Nanobody variants against a recombinase zinc beta ribbon domain-containing protein

Target, from Micromonosporaceae (possibly a single domain of the protein): MTTGMDVSASRGEAVTMDFPIVKRATPGRYLLRGLLSCGPCDELVIPSFSSSGRRYYGCPRRQCPRPWIPAEQTEQAVWAHVAATYAEATRDVPQDQRQALLAAVLARVSIGVRVADLHYQWR

Starting nanobody: EVQLVESGGGLVQPGGSLTLSCAASGFTFSILLMAWYRQAPGKKRELVAFISSGGGTSYMDSVKGRFTISRDNAKNSVYLQMNSLRAEDTAVYYCAAILPGSPKASWGQGTLVTVSS

This is the structural model for those sequences.
Amino acid sequence: MTTGMDVSASRGEAVTMDFPIVKRATPGRYLLRGLLSCGPCDELVIPSFSSSGRRYYGCPRRQCPRPWIPAEQTEQAVWAHVAATYAEATRDVPQDQRQALLAAVLARVSIGVRVADLHYQWR
Amino acid sequence: EVQLVESGGGLVQPGGSLTLSCAASGFTFSILLMAWYRQAPGKKRELVAFISSGGGTSYMDSVKGRFTISRDNAKNSVYLQMNSLRAEDTAVYYCAAILPGSPKASWGQGTLVTVSS
Repeated sequence: MTTGMDVSASRGEAVTMDFPIVKRATPGRYLLRGLLSCGPCDELVIPSFSSSGRRYYGCPRRQCPRPWIPAEQTEQAVWAHVAATYAEATRDVPQDQRQALLAAVLARVSIGVRVADLHYQWR
Repeated sequence: EVQLVESGGGLVQPGGSLTLSCAASGFTFSILLMAWYRQAPGKKRELVAFISSGGGTSYMDSVKGRFTISRDNAKNSVYLQMNSLRAEDTAVYYCAAILPGSPKASWGQGTLVTVSS
């Protein structure tokens, strides 16, 4: 889990700084939009992306010290868990319908300090 | 084992309406997640609408504002009200019942909806 800035200490290479862009993200590319919350703050996280274009979720609470949440890794973990839990309902569900299924079975997913620290509130 | 029987399919013109019904038996209906799926010829089955045991609903984008899923726990039934039907809504519609925490679902036999002028 990063602190919201990915600064590589490269030997003799230019440092590529990667930081969240607070403004706009394309909402349709974010599987957990409206479902994922910051555990410590109890706030729904918002889609965003880094300067390099990596997708992430960020806590909107101004004072939250939490680093940005890697979107792809978190999305894969949530989908895998839901798919294991509802194997038949998730079978043959195309990628573009996954959000609808998640919204149907989940009220919320709360993420703790680590990406693996996921807590599921089922509908 | 949950047993599901769909009804209400038929031929309808574009812009028309249909109500699909699904009667459930063989389990405690009130705890089930209920859904409608559809499958057009030559295509994969797709999720249309879900309704949770508590009545919360979710829809695929293309049917939002046109379709409404509802449930009547006293009649052990789930419904799909389909309005403003389009040709692309033509499919066999399947009712599904999903036990919380279960990898399996129960499926009905399907009911055909044809939207054609």

The site comprised target helix residues T85, A87, E88, A89, R91, A100, L101, A104 and V105, and loop residues Y86, D92, V93, P94, D96, Q97 and R123. Nothing was measured: all structures and binding outcomes were computed predictions. Numbering is sequential along each chain, not by an antibody scheme. Below, residues belong to the binder unless marked as the target's.

1. P103N replaced a CDR3 proline whose backbone hydrogen-bonded to the backbone of target A87 and E88. With this mutation, predicted binding weakened, and the starting design remained the current lead. The variant could not be placed reliably. Proline's rigidity may have held the loop in shape for backbone pairing.

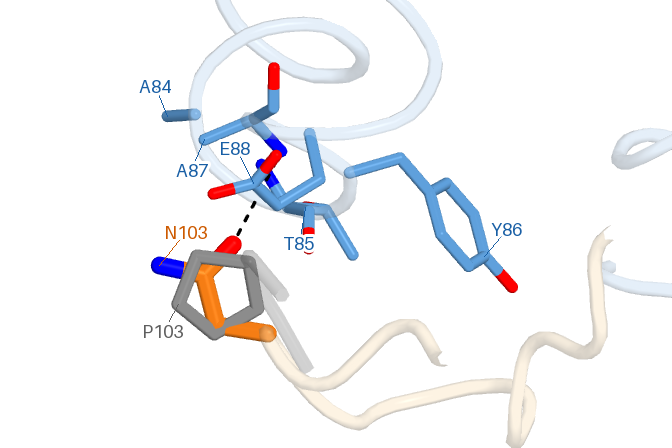
P103N beside target A87 and E88, with the old side chain gray, the new one orange and target residues blue. Dashes in these pictures mark polar contacts in a single prediction; the text counts only contacts that most of the models share.

2. A105K changed a CDR3 alanine that lay against target E88 and hydrogen-bonded to it through the backbone. Relative to the current lead, it made a poorer predicted binder, with no dependable binding geometry. Lysine could in principle pair with glutamate, but a long, charged side chain perhaps fitted badly here.

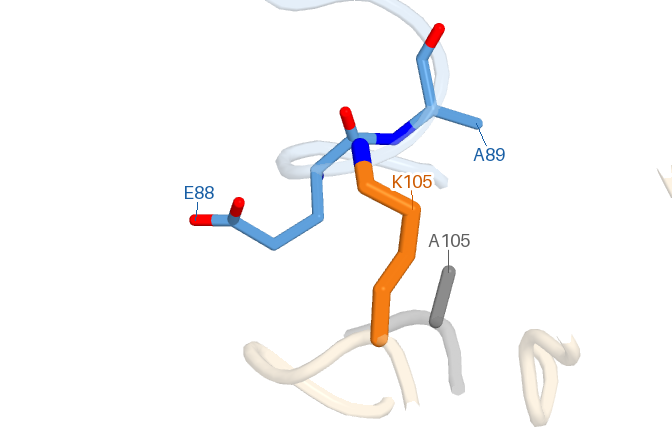
A105K beside target E88 and A89.

3. P100L altered a CDR3 proline that only grazed target Y86. When it was introduced, modelled binding improved, and this design became the current lead. L100 merely brushed target Y86 and R123. Elsewhere, L32 met target Y86 and R45 formed a salt bridge with target D92, while Y37 lost its hydrogen bond to target A89. The benefit may have come from a resettling of the wider interface.

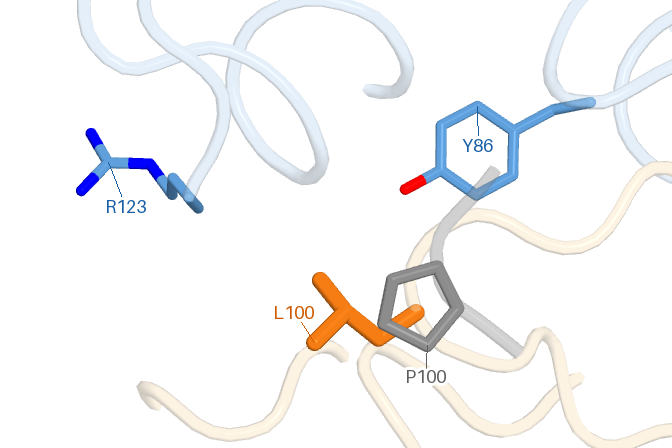
P100L near target Y86 and R123.

4. F29S+I98L+A105L changed F29 in CDR1, which had no lasting target contact, I98 in CDR3, which rested on target Y86 and A89, and A105, backbone-bonded to target E88. I read the combination as a predicted gain, and all three mutations were carried forward. S29 stayed off the target, L98 kept the same partners, and L105 retained the hydrogen bond while packing against target E88 and A89. The leucines plausibly covered this patch better, though no mutation was tested alone.

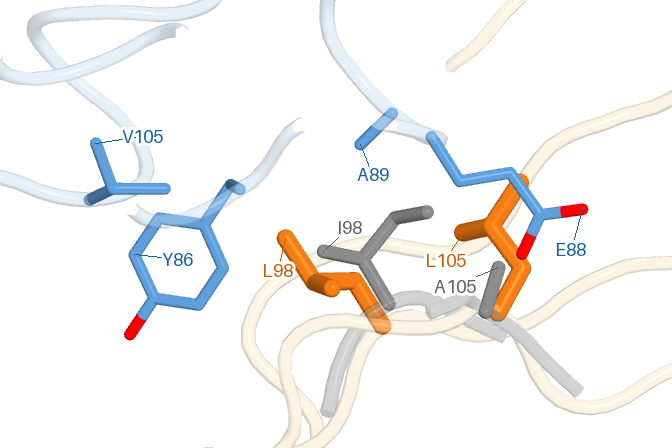
I98L+A105L with target Y86, E88, A89 and V105.

5. S52L+L105A enlarged a CDR2 serine touching target A104 and trimmed the leucine lying on target E88 and A89. With this pair, computed binding weakened sharply. No convincing complex emerged. Crowding at position 52, lost packing at 105, or both could have been responsible.

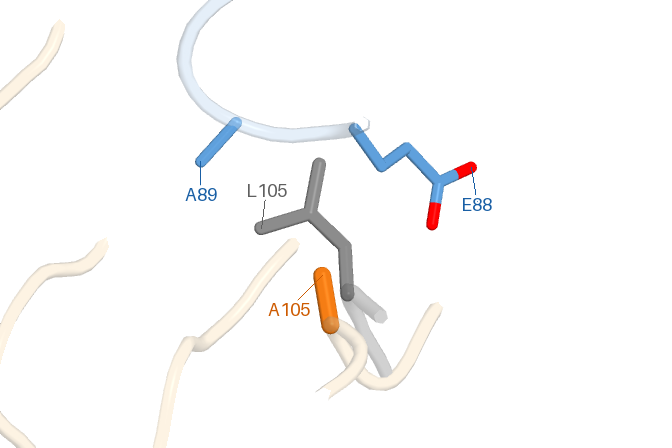
L105A overlaid on the earlier design's pose, beside target E88 and A89.

6. F50L+L98I changed the CDR2 phenylalanine resting on target A100 and L101, and the leucine on target Y86 and A89. Relative to the current lead, the pair made a far poorer predicted binder. L50 reached only target L101, I98 kept its partners, and S58 stopped packing against target Q97. Losing the broad aromatic ring was a plausible cause, although isoleucine's different branching may also have mattered.

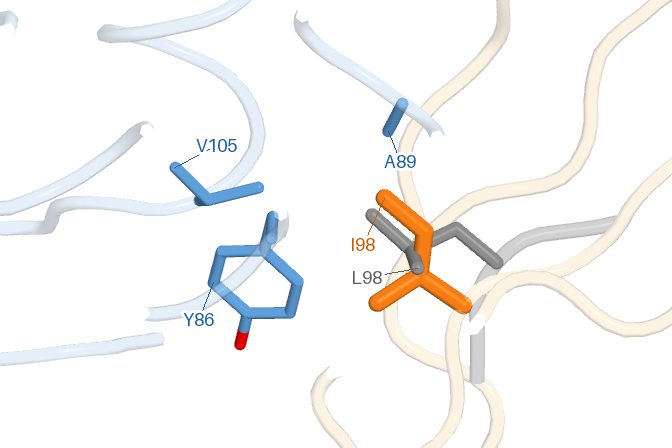
L98I among target Y86, A89 and V105.

7. F50D put aspartate in place of the ring that covered target A100 and L101. When it was introduced into the current lead, modelled binding was greatly weakened. The nanobody had no reliable placement, probably because a short, charged side chain could neither cover that nonpolar patch nor shed its water cheaply.

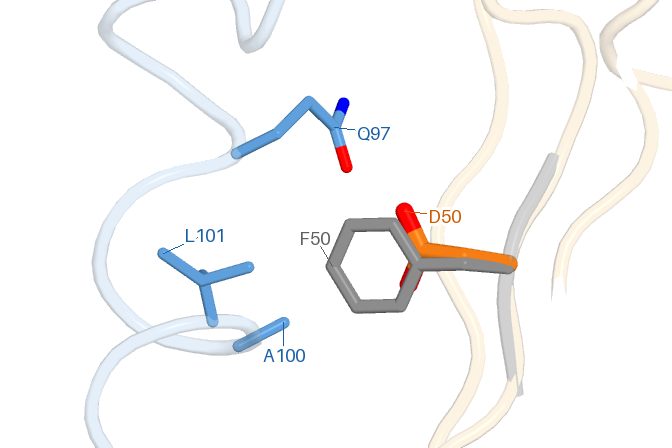
F50D overlaid on the earlier design's pose, near target Q97, A100 and L101.

8. L32W+S58N+L105K altered all three CDRs: L32 touched target R123, S58 hydrogen-bonded to target Q97, and L105 lay on target E88 and A89. I saw this as a large loss for predicted binding. The new contacts could not be established. Lysine at 105 echoed design 2, but the bulky tryptophan or the asparagine could have contributed.

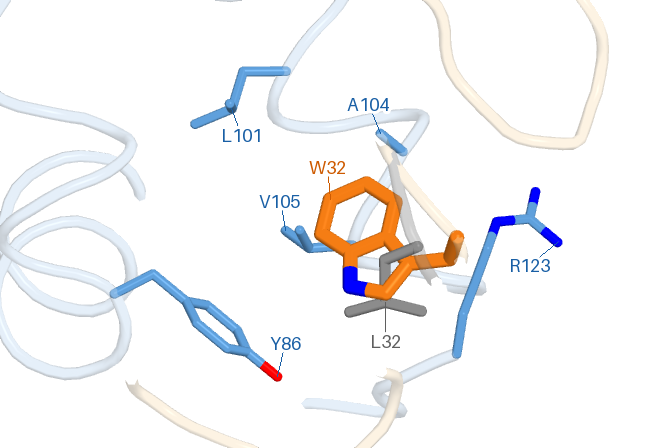
L32W overlaid on the earlier design's pose, near target Y86, A104 and R123.

9. Y59S+L100F+S102V changed Y59 in CDR2, backbone-bonded to target Q97, and two CDR3 residues that skimmed target Y86, with L100 also brushing target R123. With these mutations, predicted binding held about steady, and the current lead stayed. S59 kept the hydrogen bond, F100 settled against target R123, and V102 remained peripheral. A bond made through the backbone presumably did not need the tyrosine ring.

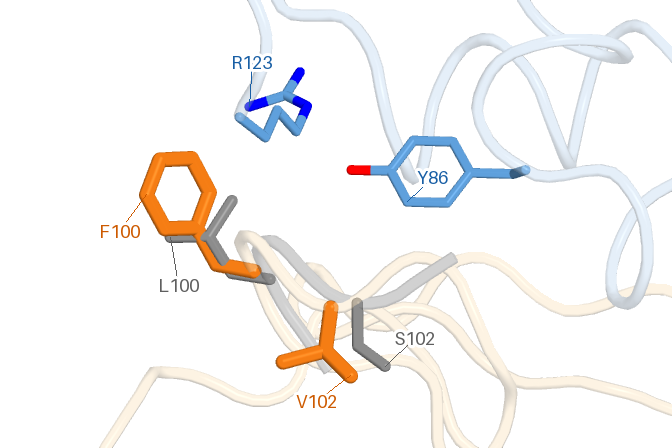
L100F+S102V near target Y86 and R123.

10. L33Y+S102T replaced a CDR1 leucine in light contact with target L101 and A104, and the serine skimming target Y86. The pair made a poorer predicted binder than the current lead. Y33 pressed against target A89 and L101, while T102 stayed marginal. Contact had become closer, so the contacts alone did not explain the decline.

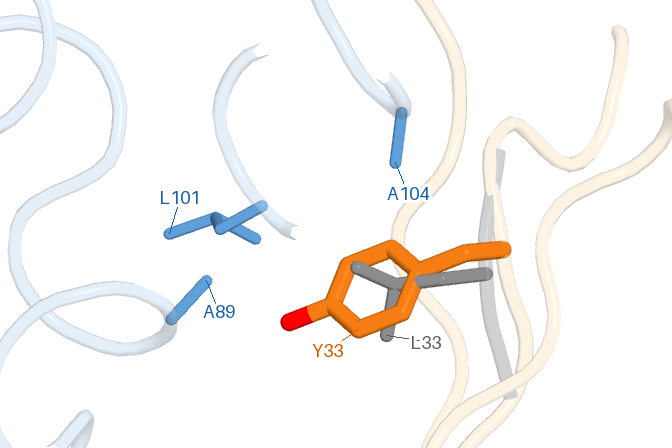
L33Y with target A89, L101 and A104.

11. S58V+G101Y changed the serine that touched and hydrogen-bonded to target Q97, and a CDR3 glycine grazing target Y86. When both were introduced, computed binding improved, giving a new current lead. V58 leaned on target Q97 without the hydrogen bond, and Y101 found no steady partner. Framework R45 and L47 gained backbone hydrogen bonds to target R91 and D92, respectively, while target D96 lost both its like-charged neighbor D61 and its salt bridge to K64. Valine packing and the framework shift seemed likelier causes than the tyrosine, but were not isolated.

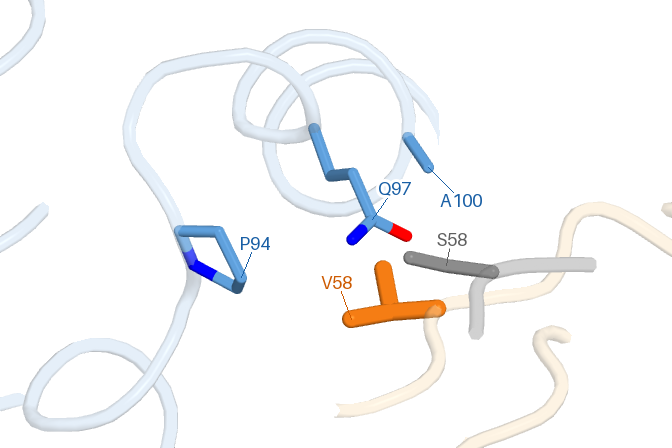
S58V near target P94, Q97 and A100.

12. L100P+Y101G restored two starting residues, replacing a leucine that now lay on target R123 and a tyrosine without stable contact. I counted this as a predicted gain, and it became the current lead. P100 only grazed target Y86 and R123, but the backbones of G101 and P103 hydrogen-bonded to target Y86 and E88, respectively, and L98 regained target A89. Proline beside flexible glycine may have suited the turn. Since leucine had been preferred in design 3, proline could not be credited alone.

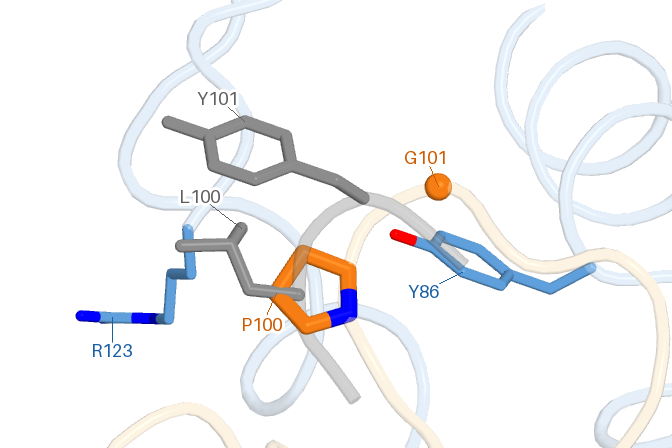
L100P+Y101G beside target Y86 and R123.

13. Y59L+L98D+P100I changed the tyrosine backbone-bonded to target Q97, the leucine on target Y86 and A89, and the proline skimming target Y86 and R123. With this set, predicted binding fell steeply, and no trustworthy arrangement was found. I suspected the charge placed at the hydrophobic contact of position 98, without excluding the other mutations.

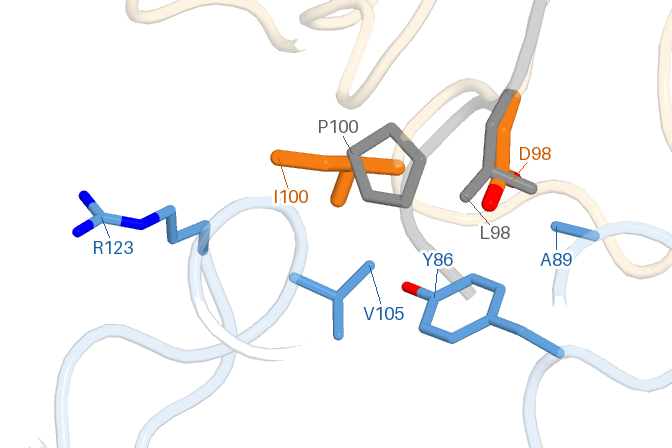
L98D+P100I overlaid on the earlier design's pose, near target Y86, A89 and R123.

14. L32R+V58K put positive charges where leucine met target R123 and valine met target Q97. Relative to the current lead, this made a much poorer modelled binder. R32 hydrogen-bonded to the backbone of target R123, and K58 reached target Q97 and A100. However, L47 lost its hold on target D92, and D61 again approached the like-charged target D96. Those shifts, or the cost of partly burying new charges, may have outweighed the added contacts.

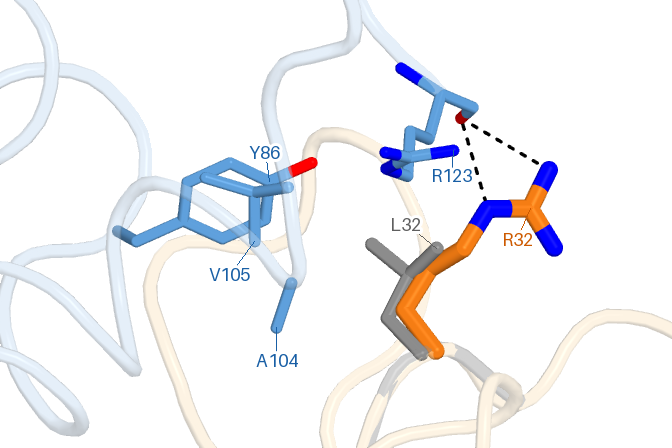
L32R near target Y86, A104, V105 and R123.

15. V58L+Y59E changed the CDR2 neighbors that engaged target Q97, through packing and a backbone hydrogen bond respectively. When they were introduced, predicted binding was essentially unchanged, and the current lead was kept. L58 still lay on target Q97, whereas E59 barely reached it. New packing by L32, L105 and W107 around target Y86, E88 and A89 may have offset the lost bond.

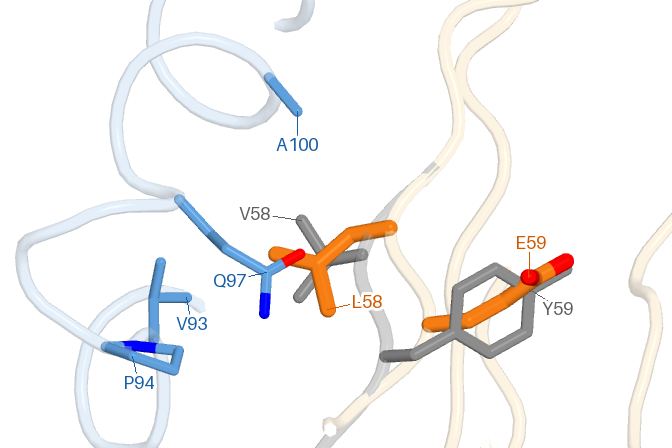
V58L+Y59E near target V93, P94, Q97 and A100.

16. P100L+L105I replaced the proline brushing target Y86 and R123, and the leucine that touched and backbone-bonded to target E88. I judged the pair a loss for predicted binding. I105 kept those contacts and added target A89, but G101 lost its bond to target Y86, L98 left target A89, and L32 left target R123. CDR3 had probably shifted, though either mutation could have caused it, and P100L alone had helped earlier.

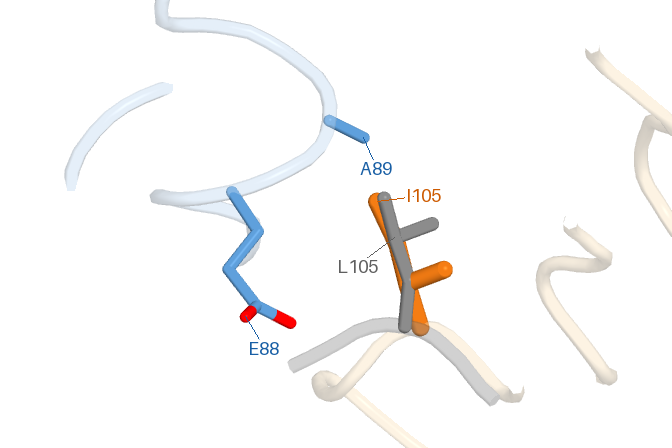
L105I beside target E88 and A89.

The best design overall was design 12, which differed from the start by F29S+S58V+I98L+A105L. Its predicted binding was far better than the start's, and its interface was modelled with confidence.

Final sequence: EVQLVESGGGLVQPGGSLTLSCAASGFTSSILLMAWYRQAPGKKRELVAFISSGGGTVYMDSVKGRFTISRDNAKNSVYLQMNSLRAEDTAVYYCAALLPGSPKLSWGQGTLVTVSS

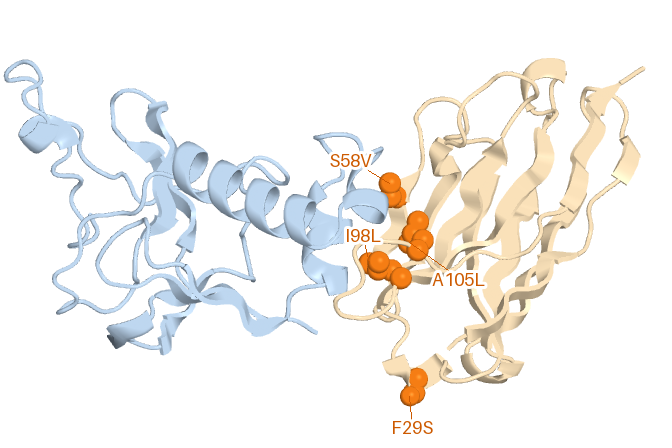
The whole final complex, with the target pale blue, the binder pale orange and the side chains that differ from the start as orange spheres.

For this target, the predictions favored hydrophobic packing supported by backbone hydrogen bonds. The preferred side chains were aromatic F50 over target A100 and L101, L98 against target Y86 and A89, and L105 against target E88. Around them sat L32 on target R123, small S52 on target A104, and valine or leucine at 58 on target Q97. Apart from F50, these preferences rested mainly on combined mutations.

The predictions also favored a CDR3 that presented its backbone to target Y86 and E88, with glycine at 101 and proline at 103, while framework R45 and L47 bonded through their backbones to target R91 and D92. Positions 59 and 102 tolerated some variation, and the choice at 100 appeared to depend on context. The clearest things to avoid were aspartate at 50, lysine at 105 and asparagine at 103. Less directly, the predictions argued against charges at 32, 58 and 98, and larger side chains at 32, 33 and 52.